Nanobody design against the ribosomal-processing cysteine protease Prp

The target is the bacterial protease Prp: MIRIATNGLTACQITGHAGYAPKGSDIVCAAVTGIWIGLGFSLEAHSDCLIDVKEIDDGYTMTISHPDASSDLLMKAFITSVSVIADSYPKHIKVITS

The starting nanobody, numbered sequentially along its chain: EVQLVESGGGLVQAGGSLGLSCSASGLIFDDVTMGWYRQAPGKQREFVARILPDDTTAYADTVKGRFTISRDNAKNTVYLQMNSLKPEDTAVYYCSSLDEFLLRYWGQGTLVTVSS

Here is the predicted structure of the unmutated complex.
């Protein structure tokens, strides 16, 4: 199961594996990975915030310093995107908002 | 192990020019976004310039028209040419790399002092 944890605007964490299909054929893992990478590069390209991504045991954390209106909007878009996928694959993805 | 080493910092008079360079090792240089940030005493670290793997560049509004970022993939080196320097450009300048997994690395910094 993929676990996506966020405080809504300035931090998100992704851990685990979807377990939907074998590695290399897991469309659930690929979709979440694409949205995660897209968020990071969109924040870099379209906001003046500073992102910090760290590798952890079974995933990654992303934190945002100096958030602005663009980074707030991009974080909301990220949460919407992963929530739509989680609704389609509830056995494989869980989104946790704190 | 990723290592970023800045050089070219020093003392310069207002209106002058200075070139910074950053040598990178332990990464696939062609695949990373390279950038420059700066931090003045008592202030937050701020974005100055970045160059993407496709050579697309971006600059902070405060340096547009005065600073130019460039890179030499054969030398694994990124450059910051700083012209028309002002006292408010005084800061420690940090080289940064952002890889395809969004992992960011920092150099140790080089001090630039602009005197009036």
């Amino acid at each position: 199961m993929i676990r996506i944890a966020t405080n809504g605007l300035t931090a998100c964490q992704i851990t685990g594996h979807a377990g939907y299909a074998p590695k290399g054929s897991d469309i659930v893992c690929a979709a979440v990975t694409g949205i995660w990478i897209g968020l990071g590069f969109s924040l870099e390209a379209h906001s003046d915030c500073l992102i910090d991504v760290k590798e952890i045991d079974d995933g990654y954390t992303m934190t945002i310093s100096h958030p602005d209106a663009s980074s707030d909007l991009l974080m909301k878009a990220f949460i919407t995107s992963v929530s739509v996928i989680a609704d389609s694959y509830p056995k494989h993805i869980k989104v946790i908002t704190s | 192990e990723v290592q970023l080493v800045e050089s070219g910092g020093g003392l310069v008079q207002a209106g002058g020019s200075l070139g910074l360079s950053c040598s990178a090792s332990g990464l696939i240089f062609d695949d990373v976004t390279m950038g420059w940030y700066r931090q003045a005493p008592g202030k937050q670290r701020e974005f100055v310039a970045r160059i993407l793997p496709d050579d697309t560049t971006a600059y902070a509004d405060t340096v547009k028209g005065r600073f130019t970022i460039s890179r030499d993939n054969a030398k694994n080196t990124v450059y910051l040419q700083m012209n028309s320097l002002k006292p408010e450009d005084t800061a420690v300048y940090y080289c940064s790399s952002l890889d395809e997994f969004l992992l960011r690395y920092w150099g140790q910094g080089t001090l630039v002092t602009v005197s009036s």

All structures and binding outcomes here are computed predictions, and none has been measured.

1. The first round puts threonine in place of the binder's Leu102, a CDR3 residue that rests against target Ile37, Gly40, Phe41 and Val53. The call for this replacement is that predicted binding is down, and leucine stays. The variant has no reliably modeled position on the target. A shorter, polar side chain probably covers this hydrophobic patch less well than leucine does.

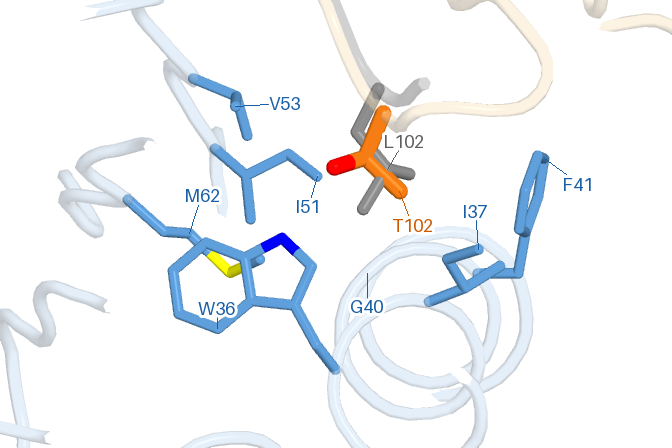
Threonine (orange) in place of binder Leu102 (gray), with target residues in blue, including Ile37, Gly40, Phe41 and Val53. In every panel, a dashed line is a polar contact in that particular model; the text counts only contacts that most of the models share.

2. Tryptophan goes in place of the binder's Asp99, in CDR3, which only grazes target Phe41. Following this replacement, the complex shows impaired binding in the prediction, so aspartate is kept. The binding geometry becomes uncertain, and the aspartate's slight contact does not explain the loss. The bulky ring may disturb the shape of the loop.

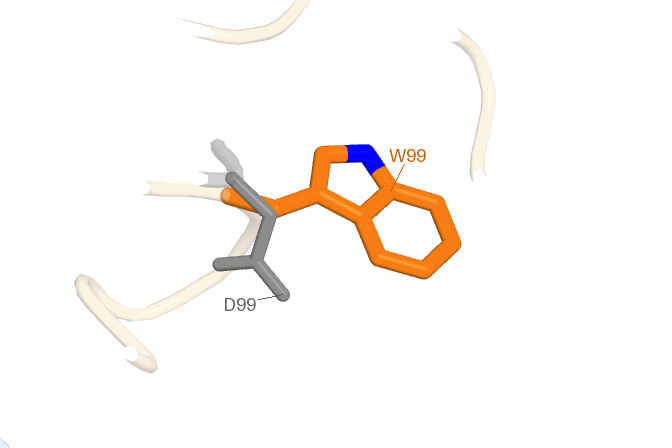
Tryptophan in place of binder Asp99, with no target residue near enough to draw.

3. Glycine goes in place of the binder's Arg104. This CDR3 arginine forms a salt bridge with target Glu44, lies against target Leu50 and hydrogen-bonds to the backbone of target Ile51. As modeled, the replacement appears to impair binding, and it is dropped. No dependable arrangement of the complex emerges. Glycine has no side chain to supply charge, hydrogen bonds or packing, which likely accounts for the loss, and it may also loosen the loop.

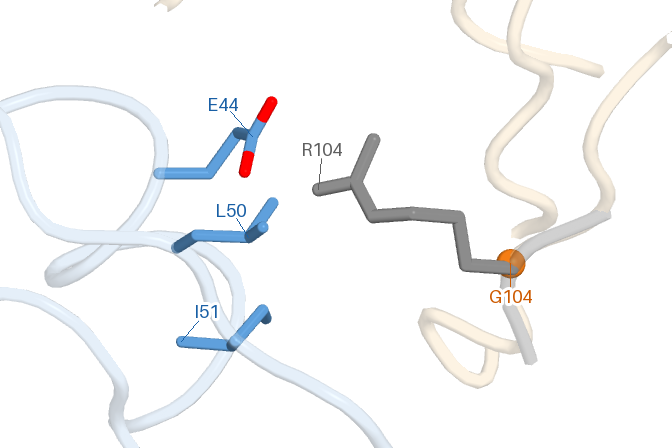
Glycine in place of binder Arg104, laid onto the earlier design's pose beside target Glu44, Leu50 and Ile51.

4. This round tries serine in place of the binder's Thr56, a CDR2 residue with no consistent target contact. The predicted interaction is essentially unaffected, and the starting sequence remains the best design so far. Serine makes no regular contact either, so the missing methyl group presumably matters little to the interface.

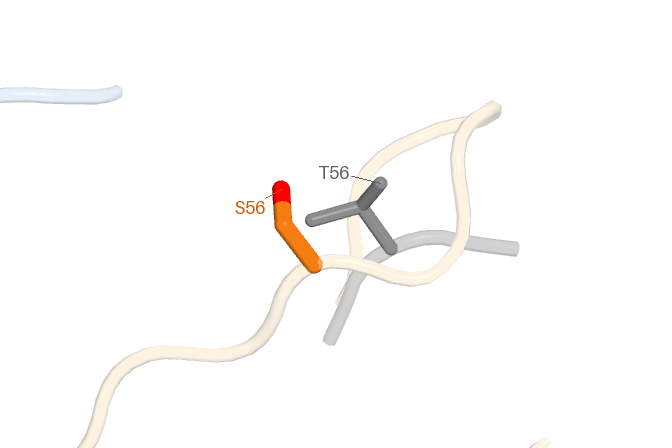
Serine in place of binder Thr56, with no target residue close enough to show.

5. Arginine goes in place of the binder's Glu100, reversing the charge of a CDR3 residue that just brushes target Ile37 and Phe41. Here the call is that predicted binding is flat, and glutamate stays. Arginine brushes the same residues, while binder Arg104 loses its packing against target Leu50. Neither charge seems to find a partner at this hydrophobic edge.

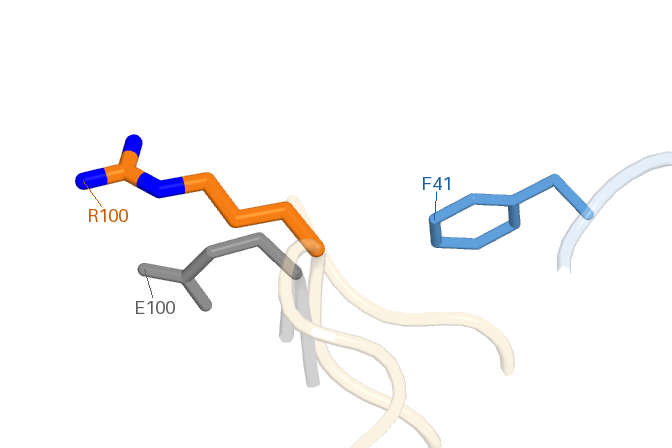
Arginine in place of binder Glu100, near target Phe41.

6. Alanine goes in place of the binder's Thr33, in CDR1, which makes no sustained contact with the target. With this replacement, the modeled complex shows improved binding, and Ala33 is carried forward. Alanine has no sustained contact either, so contacts do not explain the gain. One possibility is that a small, nonpolar side chain lets neighboring binder residues settle more comfortably.

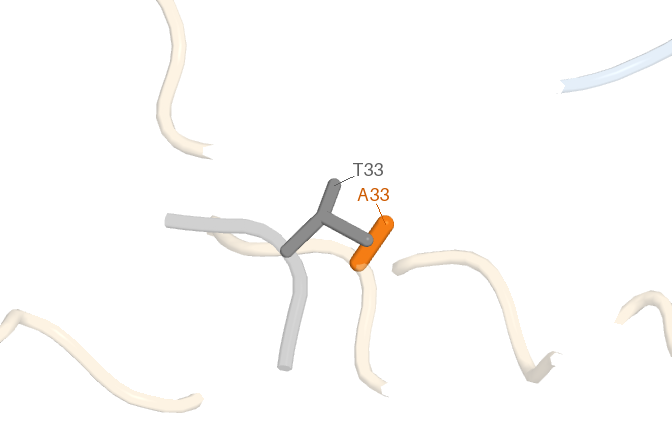
Alanine in place of binder Thr33, with no target residue within drawing range.

7. This round puts methionine in place of the binder's Leu52, a CDR2 residue that sits against target Ala45. The replacement appears in the model to enhance binding, and Met52 joins Ala33 in the best design so far. Methionine keeps the contact with target Ala45 and also reaches Phe41 and Glu44. Its longer, unbranched side chain can probably lie along the target helix in a way that leucine cannot.

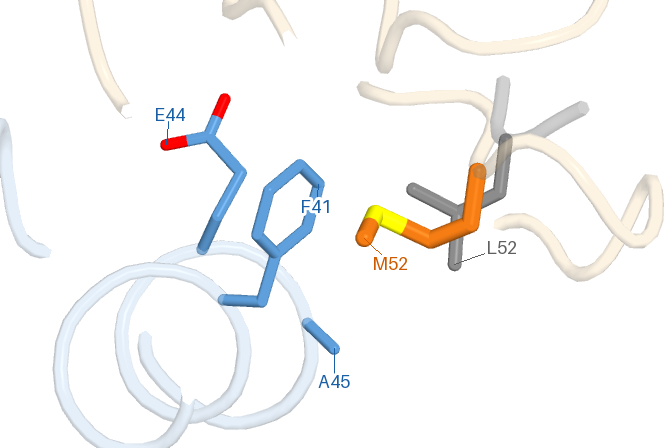
Methionine in place of binder Leu52, with target Phe41, Glu44 and Ala45.

8. Tryptophan goes in place of the binder's Leu102, which now nestles among target Trp36, Ile37, Gly40, Phe41 and Val53. The predicted interaction suffers badly, and leucine is retained. The variant cannot be placed on the target with confidence. Target Gly40, having no side chain, likely leaves a hollow in the helix surface that accepts leucine but is too small for an indole ring.

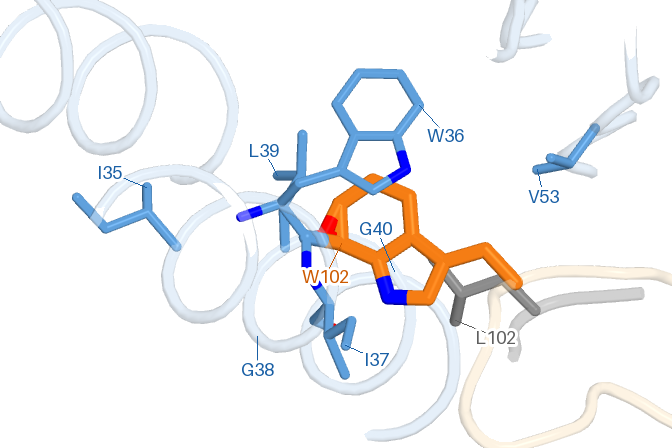
Tryptophan in place of binder Leu102, with target residues including Trp36, Ile37, Gly40 and Val53.

9. Phenylalanine goes in place of the binder's Leu102, at the same patch formed by the target's helix and Val53. The call is that predicted binding is sharply down, and leucine again stays. The modeled complex is too uncertain for new contacts to be read. Hydrophobicity alone seems insufficient: with threonine and both aromatic residues faring poorly, the site probably selects for leucine's size and shape as well.

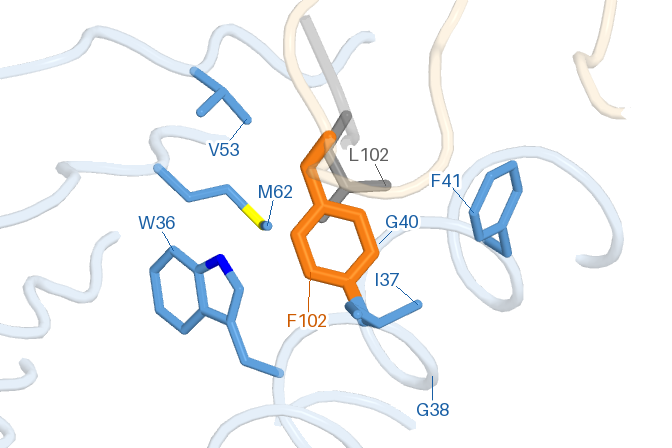
Phenylalanine in place of binder Leu102, with target residues including Trp36, Ile37, Gly40, Phe41 and Val53.

10. This round tries asparagine in place of the binder's Ala33, which now lightly touches target Phe41 and Glu44. After the replacement, the complex shows impaired binding in the model, so alanine is kept. Asparagine touches the same residues just as lightly. Binder Leu98 gains packing against target Phe41, but binder Met52 loses its hold on target Phe41 and Glu44. A larger, polar residue here may crowd its neighbors, which would also fit alanine's advantage over threonine.

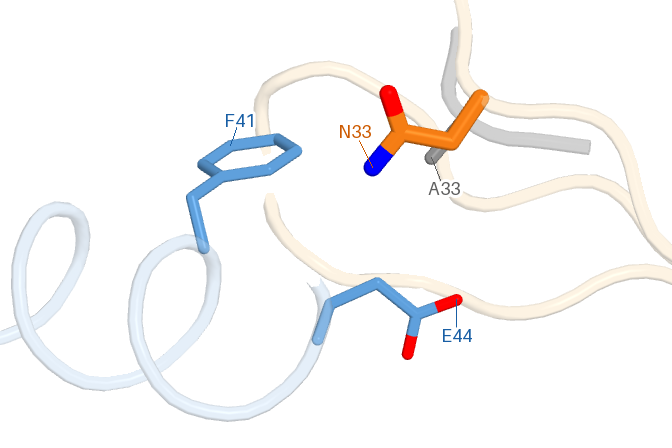
Asparagine in place of binder Ala33, near target Phe41 and Glu44.

11. Tyrosine goes in place of the binder's Arg50, in CDR2. The arginine hydrogen-bonds to the backbone of target Glu44, Ala45 and Ser47, leans on Glu44 and Ala45, and forms a salt bridge with target Asp48. As modeled, the replacement appears to impair binding severely, and it is discarded. No trustworthy binding position is found. Arginine probably suits the backbone carbonyls and acidic side chains at this helix end, where a neutral ring with a single hydroxyl cannot do the same work.

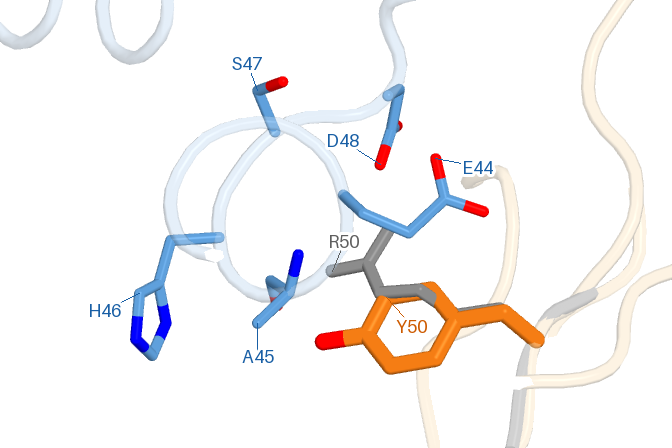
Tyrosine in place of binder Arg50, laid onto the earlier design's pose beside target Glu44 through Asp48.

12. Phenylalanine goes in place of the binder's Leu98, a CDR3 residue lying against target Glu44 and Ile51. The interaction is predicted to suffer, and leucine stays. The ring keeps those contacts and adds target Gly40 and Phe41, so lost contact is not the explanation. It may fit too tightly beside the helix, as touching more of the target need not mean fitting it better.

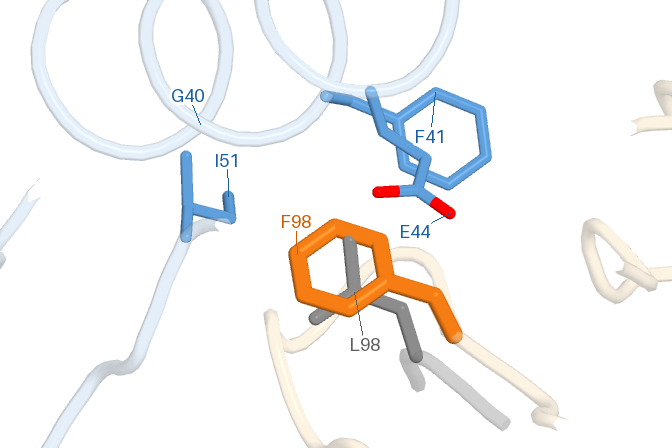
Phenylalanine in place of binder Leu98, with target Gly40, Phe41, Glu44 and Ile51.

13. This round puts histidine in place of the binder's Ala58, a CDR2 residue with no regular target contact. The call is that predicted binding is up, and His58 enters the best design so far. Histidine rests against target Ala45 and Ser47 and hydrogen-bonds to the Ser47 backbone and to Asp48. Binder Arg50 gains a salt bridge with target Glu44 and a hydrogen bond to the backbone of target Cys49, while giving up its contacts with target Ala45. Binder Gln44 loses its hydrogen bond to target His66. The net gain likely comes from a polar ring reaching a target loop that alanine is too short to engage.

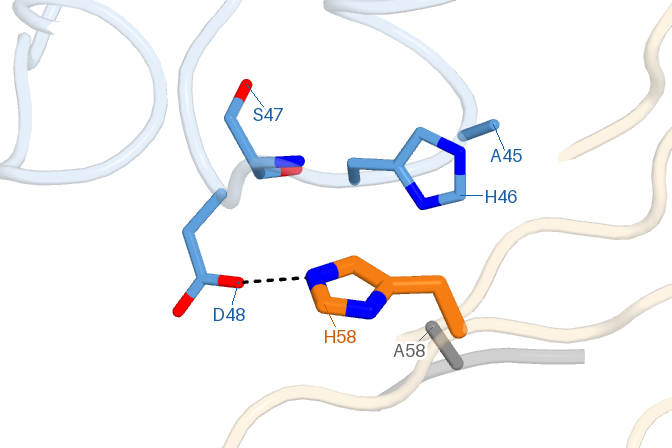
Histidine in place of binder Ala58, with target Ala45, His46, Ser47 and Asp48.

14. Arginine goes in place of the binder's Glu100 again, now alongside Ala33, Met52 and His58. The glutamate still only skims target Ile37 and Phe41. Following the replacement, the modeled complex shows essentially unchanged binding, and glutamate is retained. Arginine skims the same residues, which again suggests that the sign of the charge matters little here.

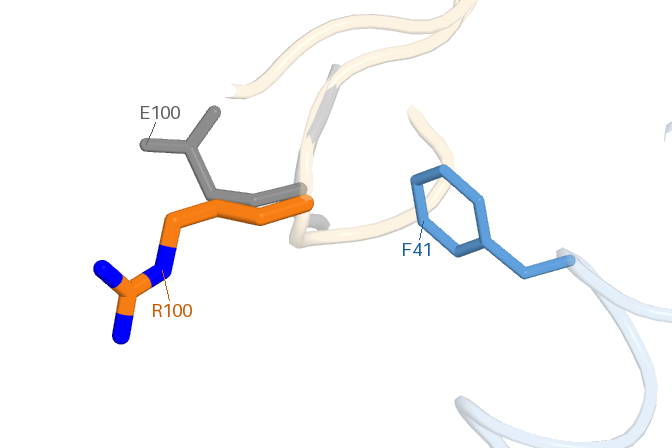
Arginine in place of binder Glu100, shown with target Phe41.

15. Valine goes in place of the binder's Leu98, which still sits against target Glu44 and Ile51. In the model this appears to impair binding greatly, so leucine is kept. Valine makes only glancing contact with target Phe41 and Glu44. Binder Met52 also loses its packing against those residues, and binder His58 loses its packing against target Ala45. Valine is probably too short to fill a space that phenylalanine overfills, and the effect seems to spread to CDR2.

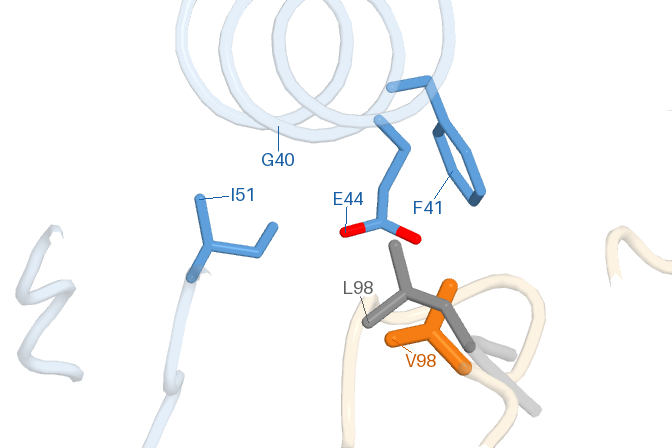
Valine in place of binder Leu98, with target Gly40, Phe41, Glu44 and Ile51.

16. This round tries leucine in place of the binder's Asp31, a CDR1 residue in marginal contact with target Phe41. The computed interaction is about the same, and aspartate stays. Leucine's contact with Phe41 is just as marginal. The position is probably too far from the helix for a hydrophobic side chain to bury useful surface.

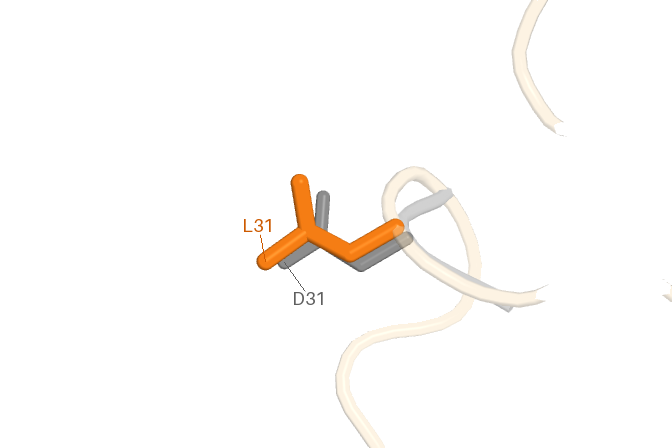
Leucine in place of binder Asp31, with no target residue near enough to draw.

17. Glycine goes in place of the binder's Asp54, in CDR2, which has no persistent target contact. The call is that predicted binding is flat, and the replacement is not kept. Glycine does not engage the target either, although binder Ala33 now rests against target Phe41. Any adjustment allowed by the more flexible backbone seems too small to matter.

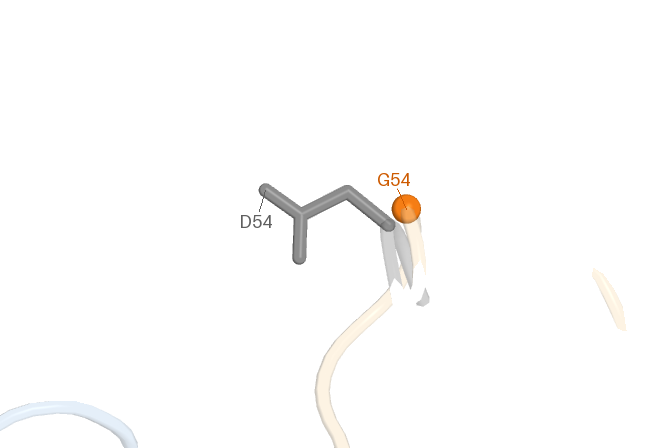
Glycine in place of binder Asp54, with no target residue close enough to show.

18. Threonine goes in place of the binder's Leu102, this time in a design where the leucine contacts target Trp36, Ile37, Gly40, Phe41 and Val53. Following this replacement, the predicted complex shows greatly impaired binding, and leucine stays. Threonine hydrogen-bonds to target Trp36 and still meets Ile37 and Phe41, but no longer covers Gly40 or Val53. Binder Leu103 gains contact with target Tyr60, while binder His58 loses its packing against target Ala45. The new contacts apparently cannot make up for an underfilled hydrophobic hollow.

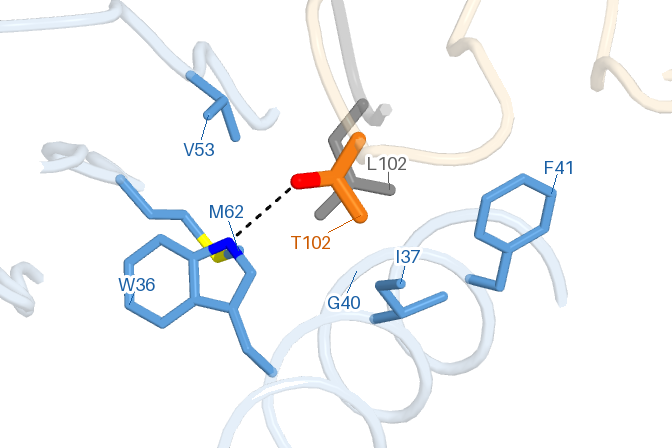
Threonine in place of binder Leu102, with target residues including Trp36, Ile37, Gly40, Phe41 and Val53.

The best design overall comes from round 13 and is predicted to bind far better than the start, with a confidently modeled interface. It carries alanine in place of Thr33, methionine in place of Leu52 and histidine in place of Ala58.

Its sequence is: EVQLVESGGGLVQAGGSLGLSCSASGLIFDDVAMGWYRQAPGKQREFVARIMPDDTTHYADTVKGRFTISRDNAKNTVYLQMNSLKPEDTAVYYCSSLDEFLLRYWGQGTLVTVSS

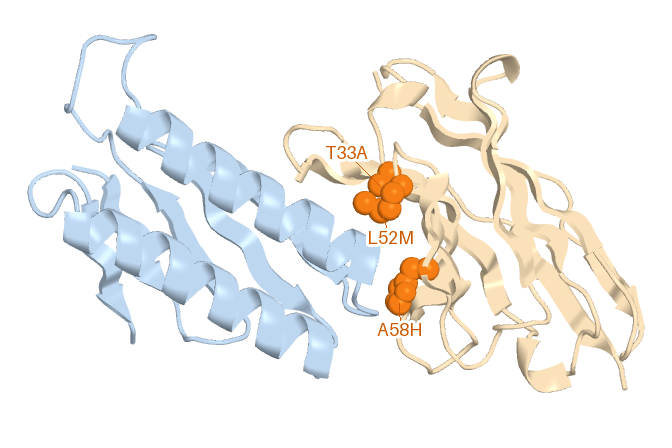
The whole final complex, with the target in pale blue, the binder in pale orange and the side chains that differ from the start as orange spheres.

Against this target, the predictions favor closely sized hydrophobic side chains along the helix from Trp36 to Ala45. Binder position 102 is best served by leucine, seated between that helix and target Val53, as is position 98, against target Glu44 and Ile51. Methionine at binder position 52 extends the coverage over target Phe41, Glu44 and Ala45, and a small alanine at position 33 seems to leave it room.

Around the helix end and the following loop, the predictions favor positive charge and hydrogen bonding. Binder Arg50 and Arg104 both pair with target Glu44 and bond to the target backbone, while binder His58 engages target Ser47 and Asp48. In the binder's framework, Tyr37 and Trp106 meet target Leu50, Phe47 meets target Asp48, and Gln44 and Arg45 meet target His66, though no round tests these positions.

The predictions argue against aromatic rings or shorter, beta-branched residues at binder positions 98 and 102, against giving up Arg50 or Arg104, and against asparagine at 33 or tryptophan at 99. The replacements tried at binder positions 31, 54, 56 and 100 leave predicted binding about where it is.